# A nanobody against a TIGR04076 family protein

## The starting design

The starting design was a 115-residue nanobody (VHH), modelled against a TIGR04076 family protein from unclassified Candidatus Bathyarchaeota. The target sequence may represent just one domain.

Target: MSNLYQPYSALRVEVVETWKDGRNTKGAGCQFYEVGDIFFIEQIALRKEHIQTKSGMLCMAALADHIPLFRALIRGVKPTDLGLAQPDEPDVAYLQCHDPSGKQRLPVKSTTIVFKVTPIP

Starting nanobody: QVQLVESGGGLVQAGGSLRLSCAASGFTFSKLAMYWYRQAPGKEREWVAAINRWGDSTEYADSVKGRFTISRDNAKNTVYLQMNSLKPEDTAVYYCYVLDYGHYWGQGTQVTVSA

In silico complex, binder last:
Amino acid sequence: MSNLYQPYSALRVEVVETWKDGRNTKGAGCQFYEVGDIFFIEQIALRKEHIQTKSGMLCMAALADHIPLFRALIRGVKPTDLGLAQPDEPDVAYLQCHDPSGKQRLPVKSTTIVFKVTPIP
Amino acid sequence: QVQLVESGGGLVQAGGSLRLSCAASGFTFSKLAMYWYRQAPGKEREWVAAINRWGDSTEYADSVKGRFTISRDNAKNTVYLQMNSLKPEDTAVYYCYVLDYGHYWGQGTQVTVSA
């Protein structure tokens, strides 16, 4: 089979880590996400039935911060070429939300979320 | 390997009921939403129902709301579709579906509703 122009159909996005003050919090502290939450991105869209977070919500800030990376990944740009891969997982991207709570002056209780992003053929 | 096996289809008179089952294996069933689709002859496959991984949120196509109920048993790795008040237009092959590291479909089970 030759399929030179078939981009990935979706990105599988899983919350794998949560961090606060340099410590893994095992999913505590974020109102939107906990470890094990999953959602899927098809092209540049989210279907409501593909939002599999416990809260039923997605953080708009985390989505907005990563739109260019989601577009690149679903279009076949390799995670290694984006600097997002681990050495033993070249086809998986690890992203973190840009929550400034650990380095900011705002009086908010939040955590940094790490997403594991796997392109799906 | 991911496997989805539907069962429970058959022939039923209009107004009748059927319960479909889909046995799942080869993935962590309790981490993923599950879906039912159907395909009538000559038509595109259409979404019917969805249930979140915990079983506490469901969605339905407008054409089946109030008549069909999706449910799941995470201990048995099984998703169900209870179909009540069946109509001839419900006649189709019904497919179980999951999105994980791929798009996975069962082989389908035939439902035929006679007038």
């Amino acid at each position: 089979m030759s399929n030179l122009y078939q981009p990935y159909s979706a990105l599988r996005v899983e919350v794998v880590e949560t961090w606060k003050d340099g410590r893994n919090t095992k999913g505590a502290g974020c109102q939107f996400y906990e470890v094990g939450d999953i959602f899927f991105i098809e092209q540049i869209a989210l279907r409501k039935e593909h939002i599999q977070t416990k809260s039923g919500m997605l953080c708009m800030a985390a989505l907005a911060d990563h739109i260019p990376l989601f577009r690149a990944l679903i279009r076949g740009v390799k995670p290694t070429d984006l600097g997002l891969a681990q050495p033993d997982e070249p086809d998986v991207a690890y992203l973190q939300c840009h929550d400034p709570s650990g380095k900011q002056r705002l009086p908010v209780k939040s955590t940094t979320i790490v997403f594991k992003v796997t392109p799906i053929p | 390997q991911v496997q989805l096996v539907e069962s429970g289809g058959g022939l039923v008179q209009a107004g009748g009921s059927l319960r479909l089952s889909c046995a799942a294996s080869g993935f962590t069933f309790s981490k993923l939403a599950m879906y039912w689709y159907r395909q009538a002859p000559g038509k595109e496959r259409e979404w019917v129902a969805a249930i979140n991984r915990w079983g506490d949120s469901t969605e339905y196509a407008d054409s089946v709301k109030g008549r069909f109920t999706i449910s799941r048993d995470n201990a048995k790795n099984t998703v169900y579709l209870q179909m009540n008040s069946l109509k001839p237009e419900d006649t189709a092959v019904y497919y179980c579906y999951v999105l994980d590291y791929g798009h996975y479909w069962g082989q389908g089970t035939q439902v035929t509703v006679s007038a």

Residues are numbered sequentially along each chain, without an antibody numbering scheme. All structures and binding outcomes here were computed, and no affinity measurement backs them.

The binder's CDR3 lay across the target's strands. Its D100 and Y101 engaged target R12, its L99 rested against target F40 and H50, and its H103 hydrogen-bonded to target S9. In CDR1, K31 paired with target E14, while A33 and Y35 met the target's helix and loop from E49 to Q52. In CDR2, W54 covered target Q52 to K54, and D56 and E59 formed salt bridges with target K54 and K48.

Each round made replacements in the binder and was compared with the baseline, the best design up to that point.

## Round 1: Y35F, E59P, L99S

These three replacements were predicted to weaken binding. Binder F35 still lay against target E49 and H50 but, lacking a hydroxyl, lost the hydrogen bond to the E49 backbone. Proline at 59 gave up the salt bridge with target K48, and the small S99 reached target F40 but no longer H50. Any of these could have contributed, and the starting design remained the baseline.

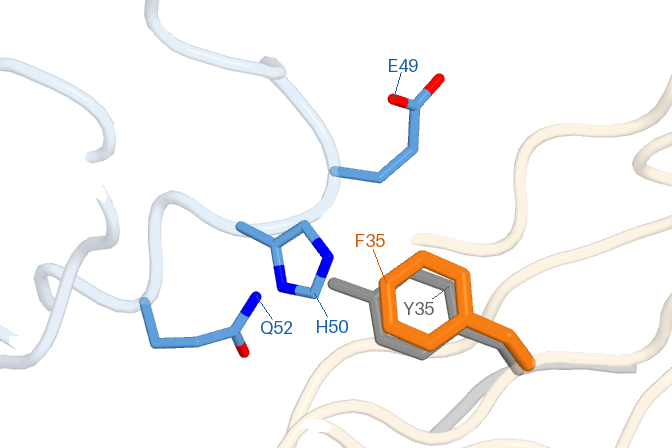
Y35F beside target E49, H50 and Q52, with the old side chain gray, the new one orange and target residues blue. The close-ups each come from a single predicted structure, whose polar contacts are dashed; some don't hold up in repeat predictions, and the text doesn't count them.

## Round 2: Y35D, D100Y, Y101V

Predicted affinity decreased with this set, which was dropped. The complex could not be modelled reliably, so only the old contacts offer clues. Both of the binder's polar links to target R12, from D100 and Y101, depended on replaced side chains, and aspartate at 35 would have brought a negative charge near target E49.

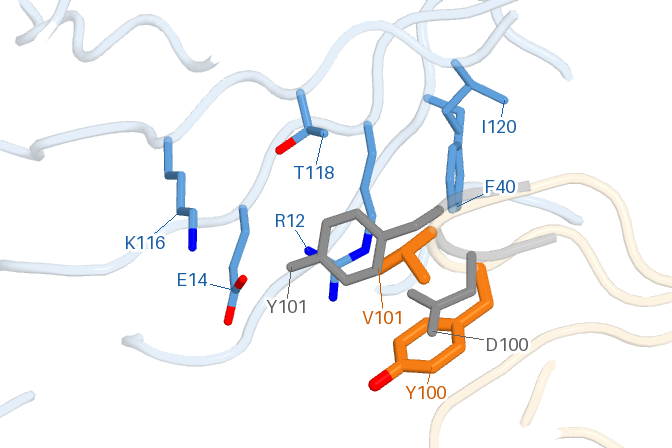
Y101V and D100Y near target R12, F40 and T118.

## Round 3: W54S, L99M, Y101W

This variant was expected to be a much weaker binder and was set aside. Its position on the target was uncertain. Serine could hardly cover target Q52 to K54 as tryptophan had, while the flexible M99 and bulky W101 may have fitted the strands poorly.

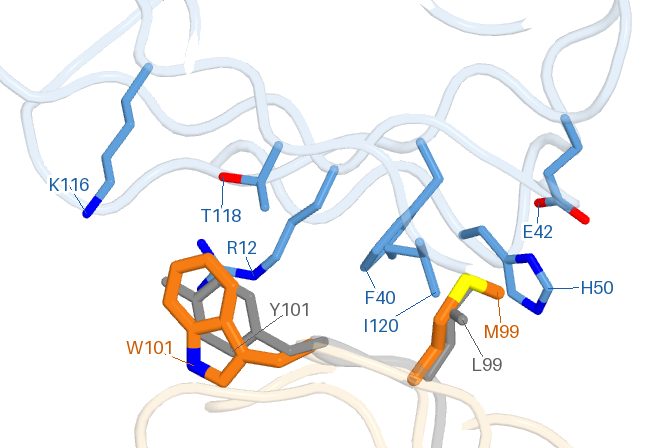
Y101W and L99M near target R12, F40, H50 and T118.

## Round 4: A50R, N52Y, L99I

Together, these replacements were predicted to strengthen binding. In CDR2, A50 had only grazed target E49, whereas R50 hydrogen-bonded to the target backbone at K48, E49 and I51. Binder N52 had made no lasting contact, but Y52 bonded to the backbone of target I51 and leaned against Q52.

In CDR3, the branched I99 kept target F40 and H50 and added I120, a plausible match of hydrophobic surfaces. Binder Y97 also met target H50, although E59 lost its salt bridge. No single replacement could be credited, and all three entered the baseline.

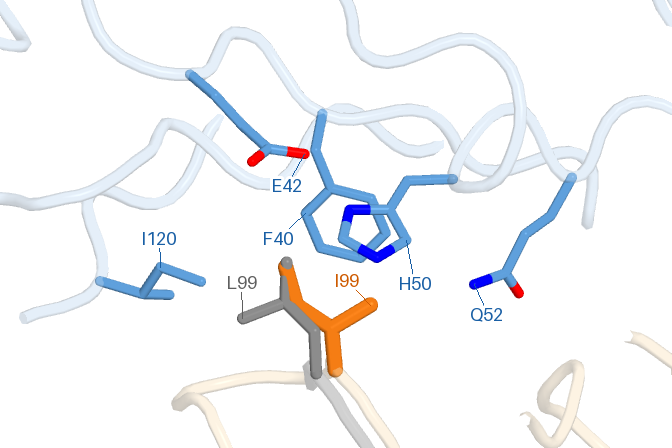
L99I among target F40, H50 and I120.

## Round 5: R50A, S57N

Restoring alanine at 50 while placing asparagine at 57 gave a predicted gain. The arginine's backbone hydrogen bonds disappeared, but binder Y52 now lay against target E49 and bonded to its backbone. N57 merely brushed target K54, where serine had made no stable contact, and binder I99 lost touch with target H50.

Removing the arginine may have let the tyrosine settle against the helix, though the two replacements were not tested apart. The new baseline carried N52Y, S57N and L99I.

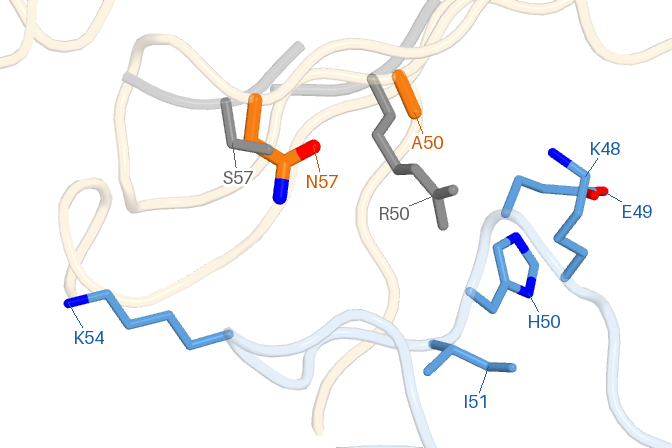
R50A and S57N near target K48, E49, I51 and K54.

## Round 6: Y101I, H103N

This CDR3 pair was expected to reduce affinity sharply. Binder Y101 had hydrogen-bonded to target R12 and lain against R12 and T118, while isoleucine held no persistent contact. N103 kept the bond to target S9 and added one to the P121 backbone, apparently too little compensation. Binder I99 also lost target I120. Neither replacement was kept.

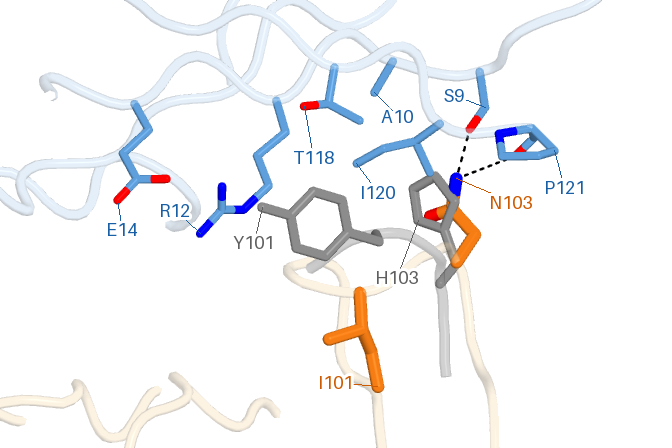
Y101I and H103N near target S9, R12, T118 and P121.

## Round 7: Y52W, I99T

A large predicted loss ruled out this pair, and no dependable binding arrangement emerged. Tryptophan may have been too large for the place binder Y52 occupied between target E49 and Q52. Threonine, though branched like isoleucine, would have offered a polar group to the hydrophobic target residues F40 and I120.

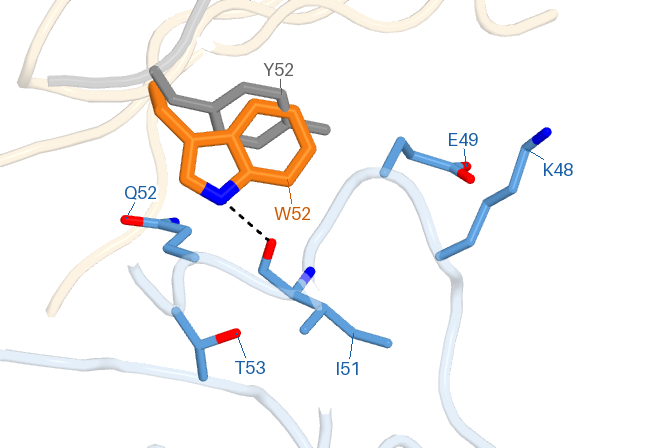
Y52W near target E49, I51 and Q52.

## Round 8: R53L, D100N, Y101F

These replacements were predicted to weaken binding and were discarded. Neutral N100 still hydrogen-bonded to target R12 but could not form a salt bridge. F101 stayed against target R12 and T118 without tyrosine's hydrogen bond. Binder position 53 went from marginal contact to nothing steady, so poorer polar pairing with R12 seems the likelier cause.

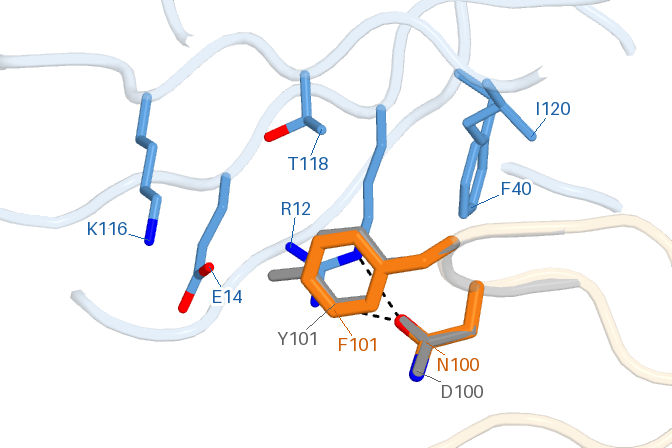
Y101F and D100N near target R12, E14 and T118.

## Round 9: Y52G, R53Y, H103Q

Predicted affinity decreased steeply, leaving the baseline unchanged. Glycine at 52 lost the tyrosine's hold on target E49 and Q52, and binder Y53 found no stable partner. Since Q103 preserved the hydrogen bond to target S9, the contacts pointed mainly to the missing ring at 52.

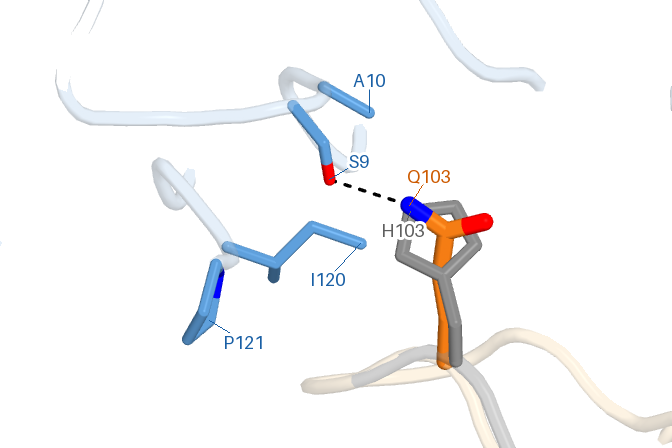
H103Q near target S9, I120 and P121.

## Round 10: A33S, I99T, G102S

This trio was expected to make a far weaker binder and was not retained. Its placement could not be trusted. Binder A33 had sat against target Q52, I99 against F40 and I120, and G102 at the edge of I120. Adding hydroxyls at these close approaches may have caused crowding or buried unpaired polar groups.

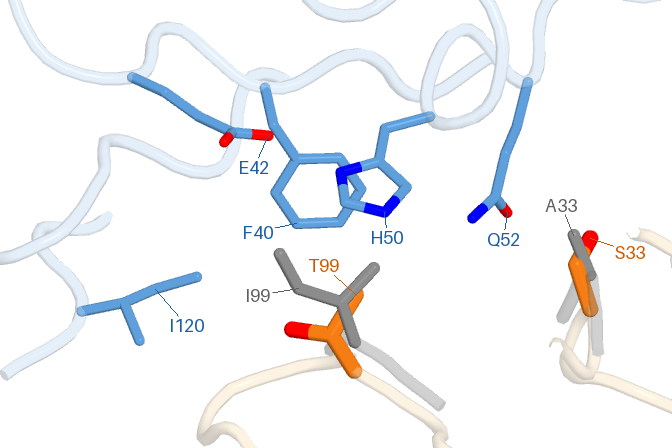
I99T and A33S near target F40, Q52 and I120.

## Round 11: Y35H, D100T

The pair was predicted to weaken binding greatly, with no well-defined complex, and was rejected. In the baseline, binder Y35 touched target E49 and H50 and hydrogen-bonded to both the E49 backbone and Q52. The shorter histidine might not span those partners, and threonine lacked the charge with which D100 paired with target R12.

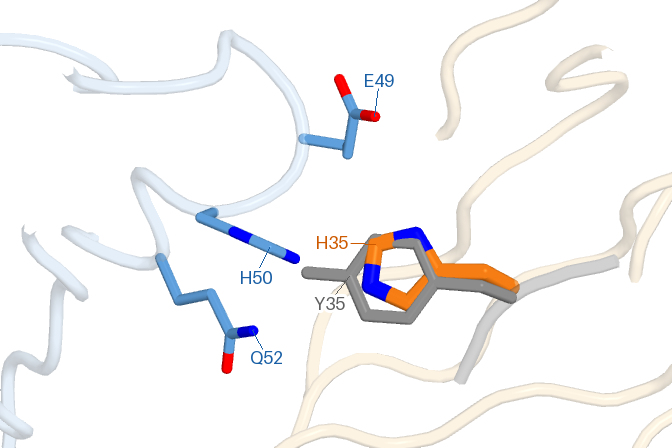
Y35H beside target E49, H50 and Q52.

## Round 12: Y52N, W54Y

Changing both CDR2 aromatics brought a large predicted loss. Binder N52 made no consistent contact with target E49 or Q52. Y54 gained a hydrogen bond to target E34 and still touched K54, but left Q52 and T53. Broad ring contact with this loop appeared more valuable than the new bond, and the baseline stood.

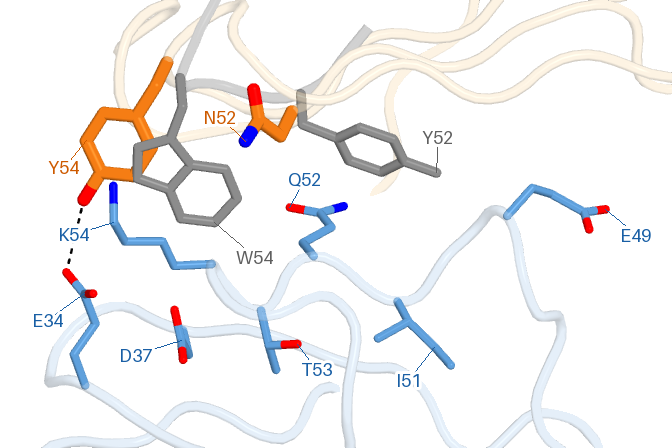
W54Y and Y52N near target E34, E49, Q52 and K54.

## Round 13: Y52F, Y101F

Removing two tyrosine hydroxyls was expected to reduce affinity substantially. Both rings kept their neighbours, F52 against target E49 and Q52, and F101 against target R12 and T118. The hydrogen bonds to the E49 backbone and to R12 were gone, however. This suggested that at least one hydroxyl mattered considerably, and both tyrosines stayed.

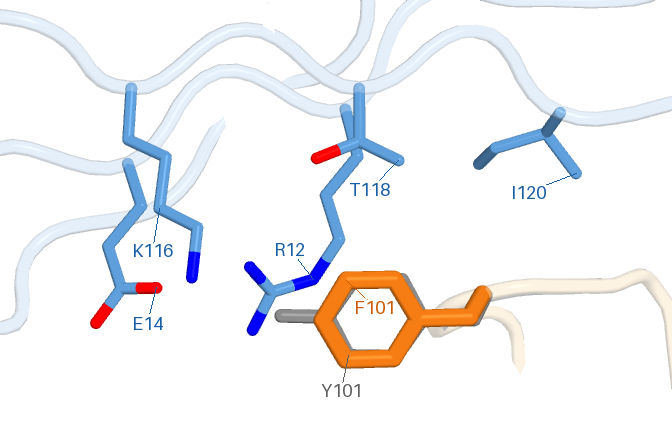
Y101F near target R12, T118 and I120.

## Round 14: Y52N, I99L

Returning these positions to their starting residues was predicted to weaken binding markedly. Binder N52 again lacked a steady partner, and L99 touched target F40 but not I120. Binder Y37 and Y97 also lost target H50, and a regained salt bridge from K31 to target E14 did not make up the difference. The result supported keeping Y52 and I99 without separating their contributions.

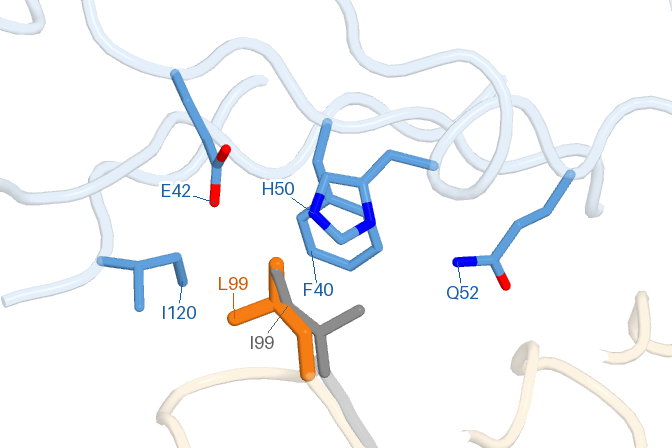
I99L among target F40, H50 and I120.

## Round 15: Y35F, Y97L, Y101L

Predicted affinity decreased greatly when these three tyrosines were replaced, so they were retained. The modelling did not settle on a credible complex. The replacements removed the hydroxyl at 35, the ring at 97 that met target H50, and the ring and hydroxyl facing target R12, probably loosening the helix and strand contacts together.

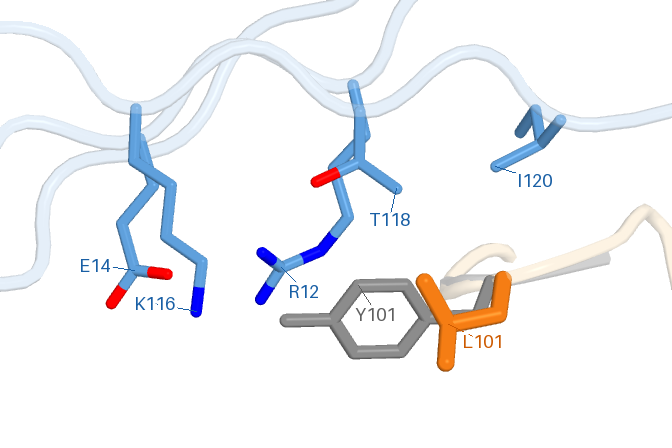
Y101L near target R12, T118 and I120.

## Round 16: Y35S, W54H

This design was expected to be a much weaker binder and went no further. Binder S35 no longer held target E49, H50 or Q52. H54 hydrogen-bonded to target E34 but gave up the loop that tryptophan had covered. Binder Y52 also exchanged target E49 for D37, suggesting that the smaller side chains let the interface shift.

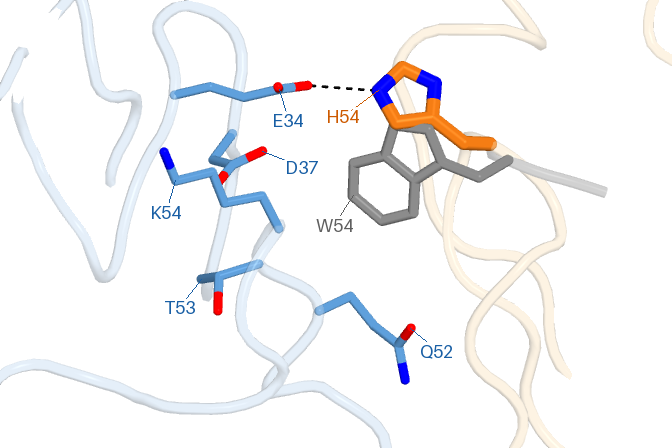
W54H near target E34, Q52, T53 and K54.

## Round 17: L32K, Y101G

A predicted loss followed these replacements, and neither was adopted. Binder L32 had only skimmed target I38 and Q52, whereas K32 put a positive charge near target R12, a likely repulsion. G101 gave up the tyrosine's hydrogen bond and close contacts on the strands. The contacts do not explain why this loss was smaller than in round 6, where Y101 was also removed.

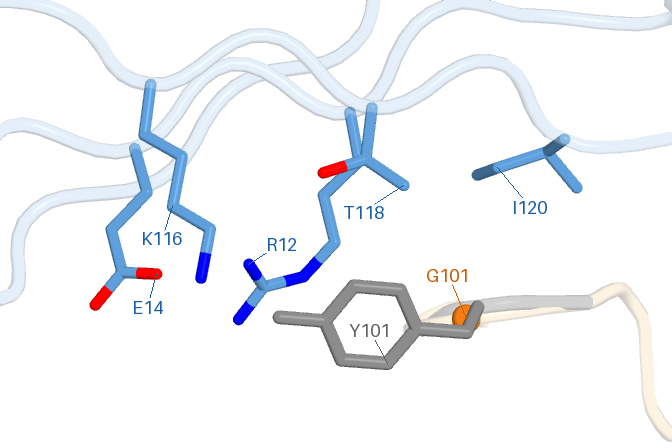
Y101G near target R12, T118 and I120.

## Round 18: Y35H, D100L

The combination was expected to reduce affinity severely and was abandoned. As in round 11, its orientation on the target was unresolved. Leucine could not replace D100's salt bridge with target R12, and histidine may again have fallen short of Y35's partners. Because both rounds changed both positions, the blame could not be divided.

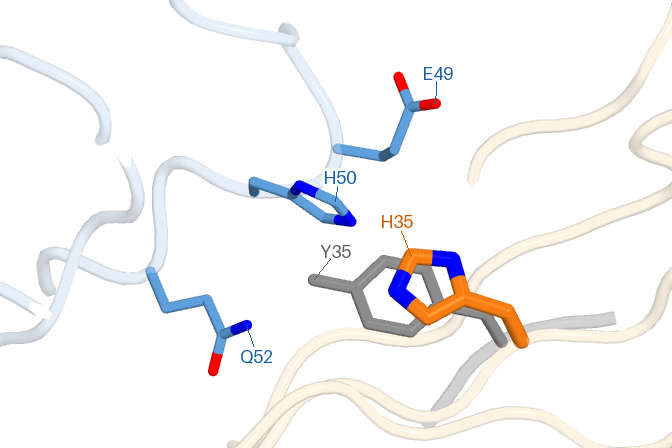
Y35H beside target E49, H50 and Q52.

## Round 19: Y52N, Y97L, D100G

These replacements produced a large predicted loss and no convincing model of the complex. They removed the binder's rings at 52 and 97, which had met target E49, Q52 and H50, along with the charge opposite target R12. Losing several anchors at once was a plausible cause, and the baseline was kept.

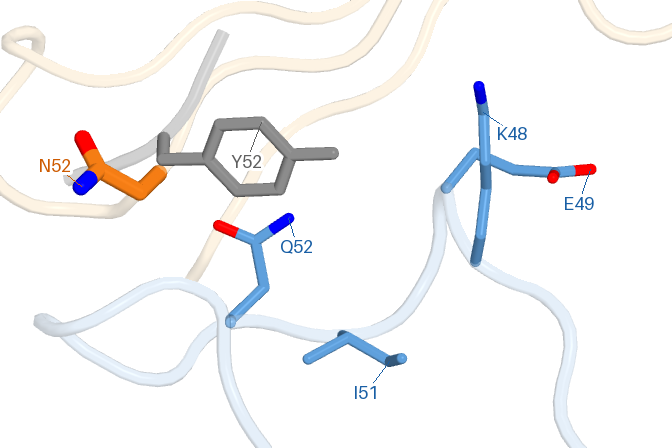
Y52N near target E49, I51 and Q52.

## The final design

The best design was the one from round 5, carrying N52Y, S57N and L99I. It was expected to be a much stronger binder than the start, although its interface was modelled with only moderate confidence.

Final nanobody: QVQLVESGGGLVQAGGSLRLSCAASGFTFSKLAMYWYRQAPGKEREWVAAIYRWGDNTEYADSVKGRFTISRDNAKNTVYLQMNSLKPEDTAVYYCYVIDYGHYWGQGTQVTVSA

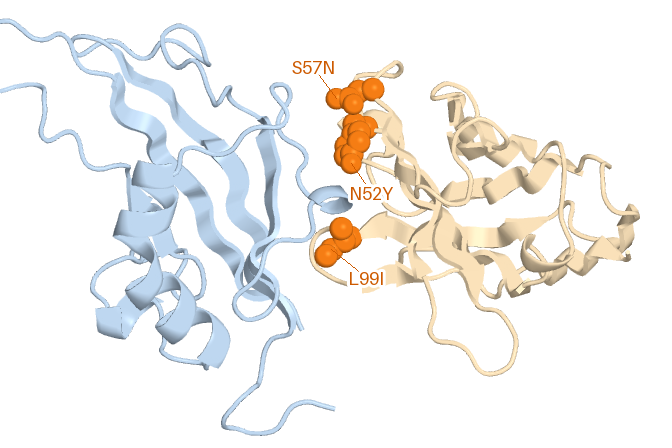
The whole final complex, with the target pale blue, the binder pale orange and side chains that differ from the start as orange spheres.

## What this target wants from a binder

At the target's E49 to K54 stretch, the predictions favor aromatic side chains, several with hydrogen-bonding groups. Binder Y35 and Y52 each bonded to the target's E49 backbone, Y37 and Y97 met target H50, and W54 covered the loop. Small alanines suited binder positions 33 and 50, and E59 paired with target K48.

On the strands, the predictions favor isoleucine at binder position 99 against target F40 and I120, with aspartate at 100 and tyrosine at 101 engaging target R12. Histidine, asparagine and glutamine at 103 all reached target S9, though only histidine was retained.

The predictions argue against shrinking the interface aromatics, removing their hydroxyls, making position 99 polar, neutralizing D100 or adding positive charge near target R12. Every replacement was tested alongside others, so these preferences remain inferences from combinations.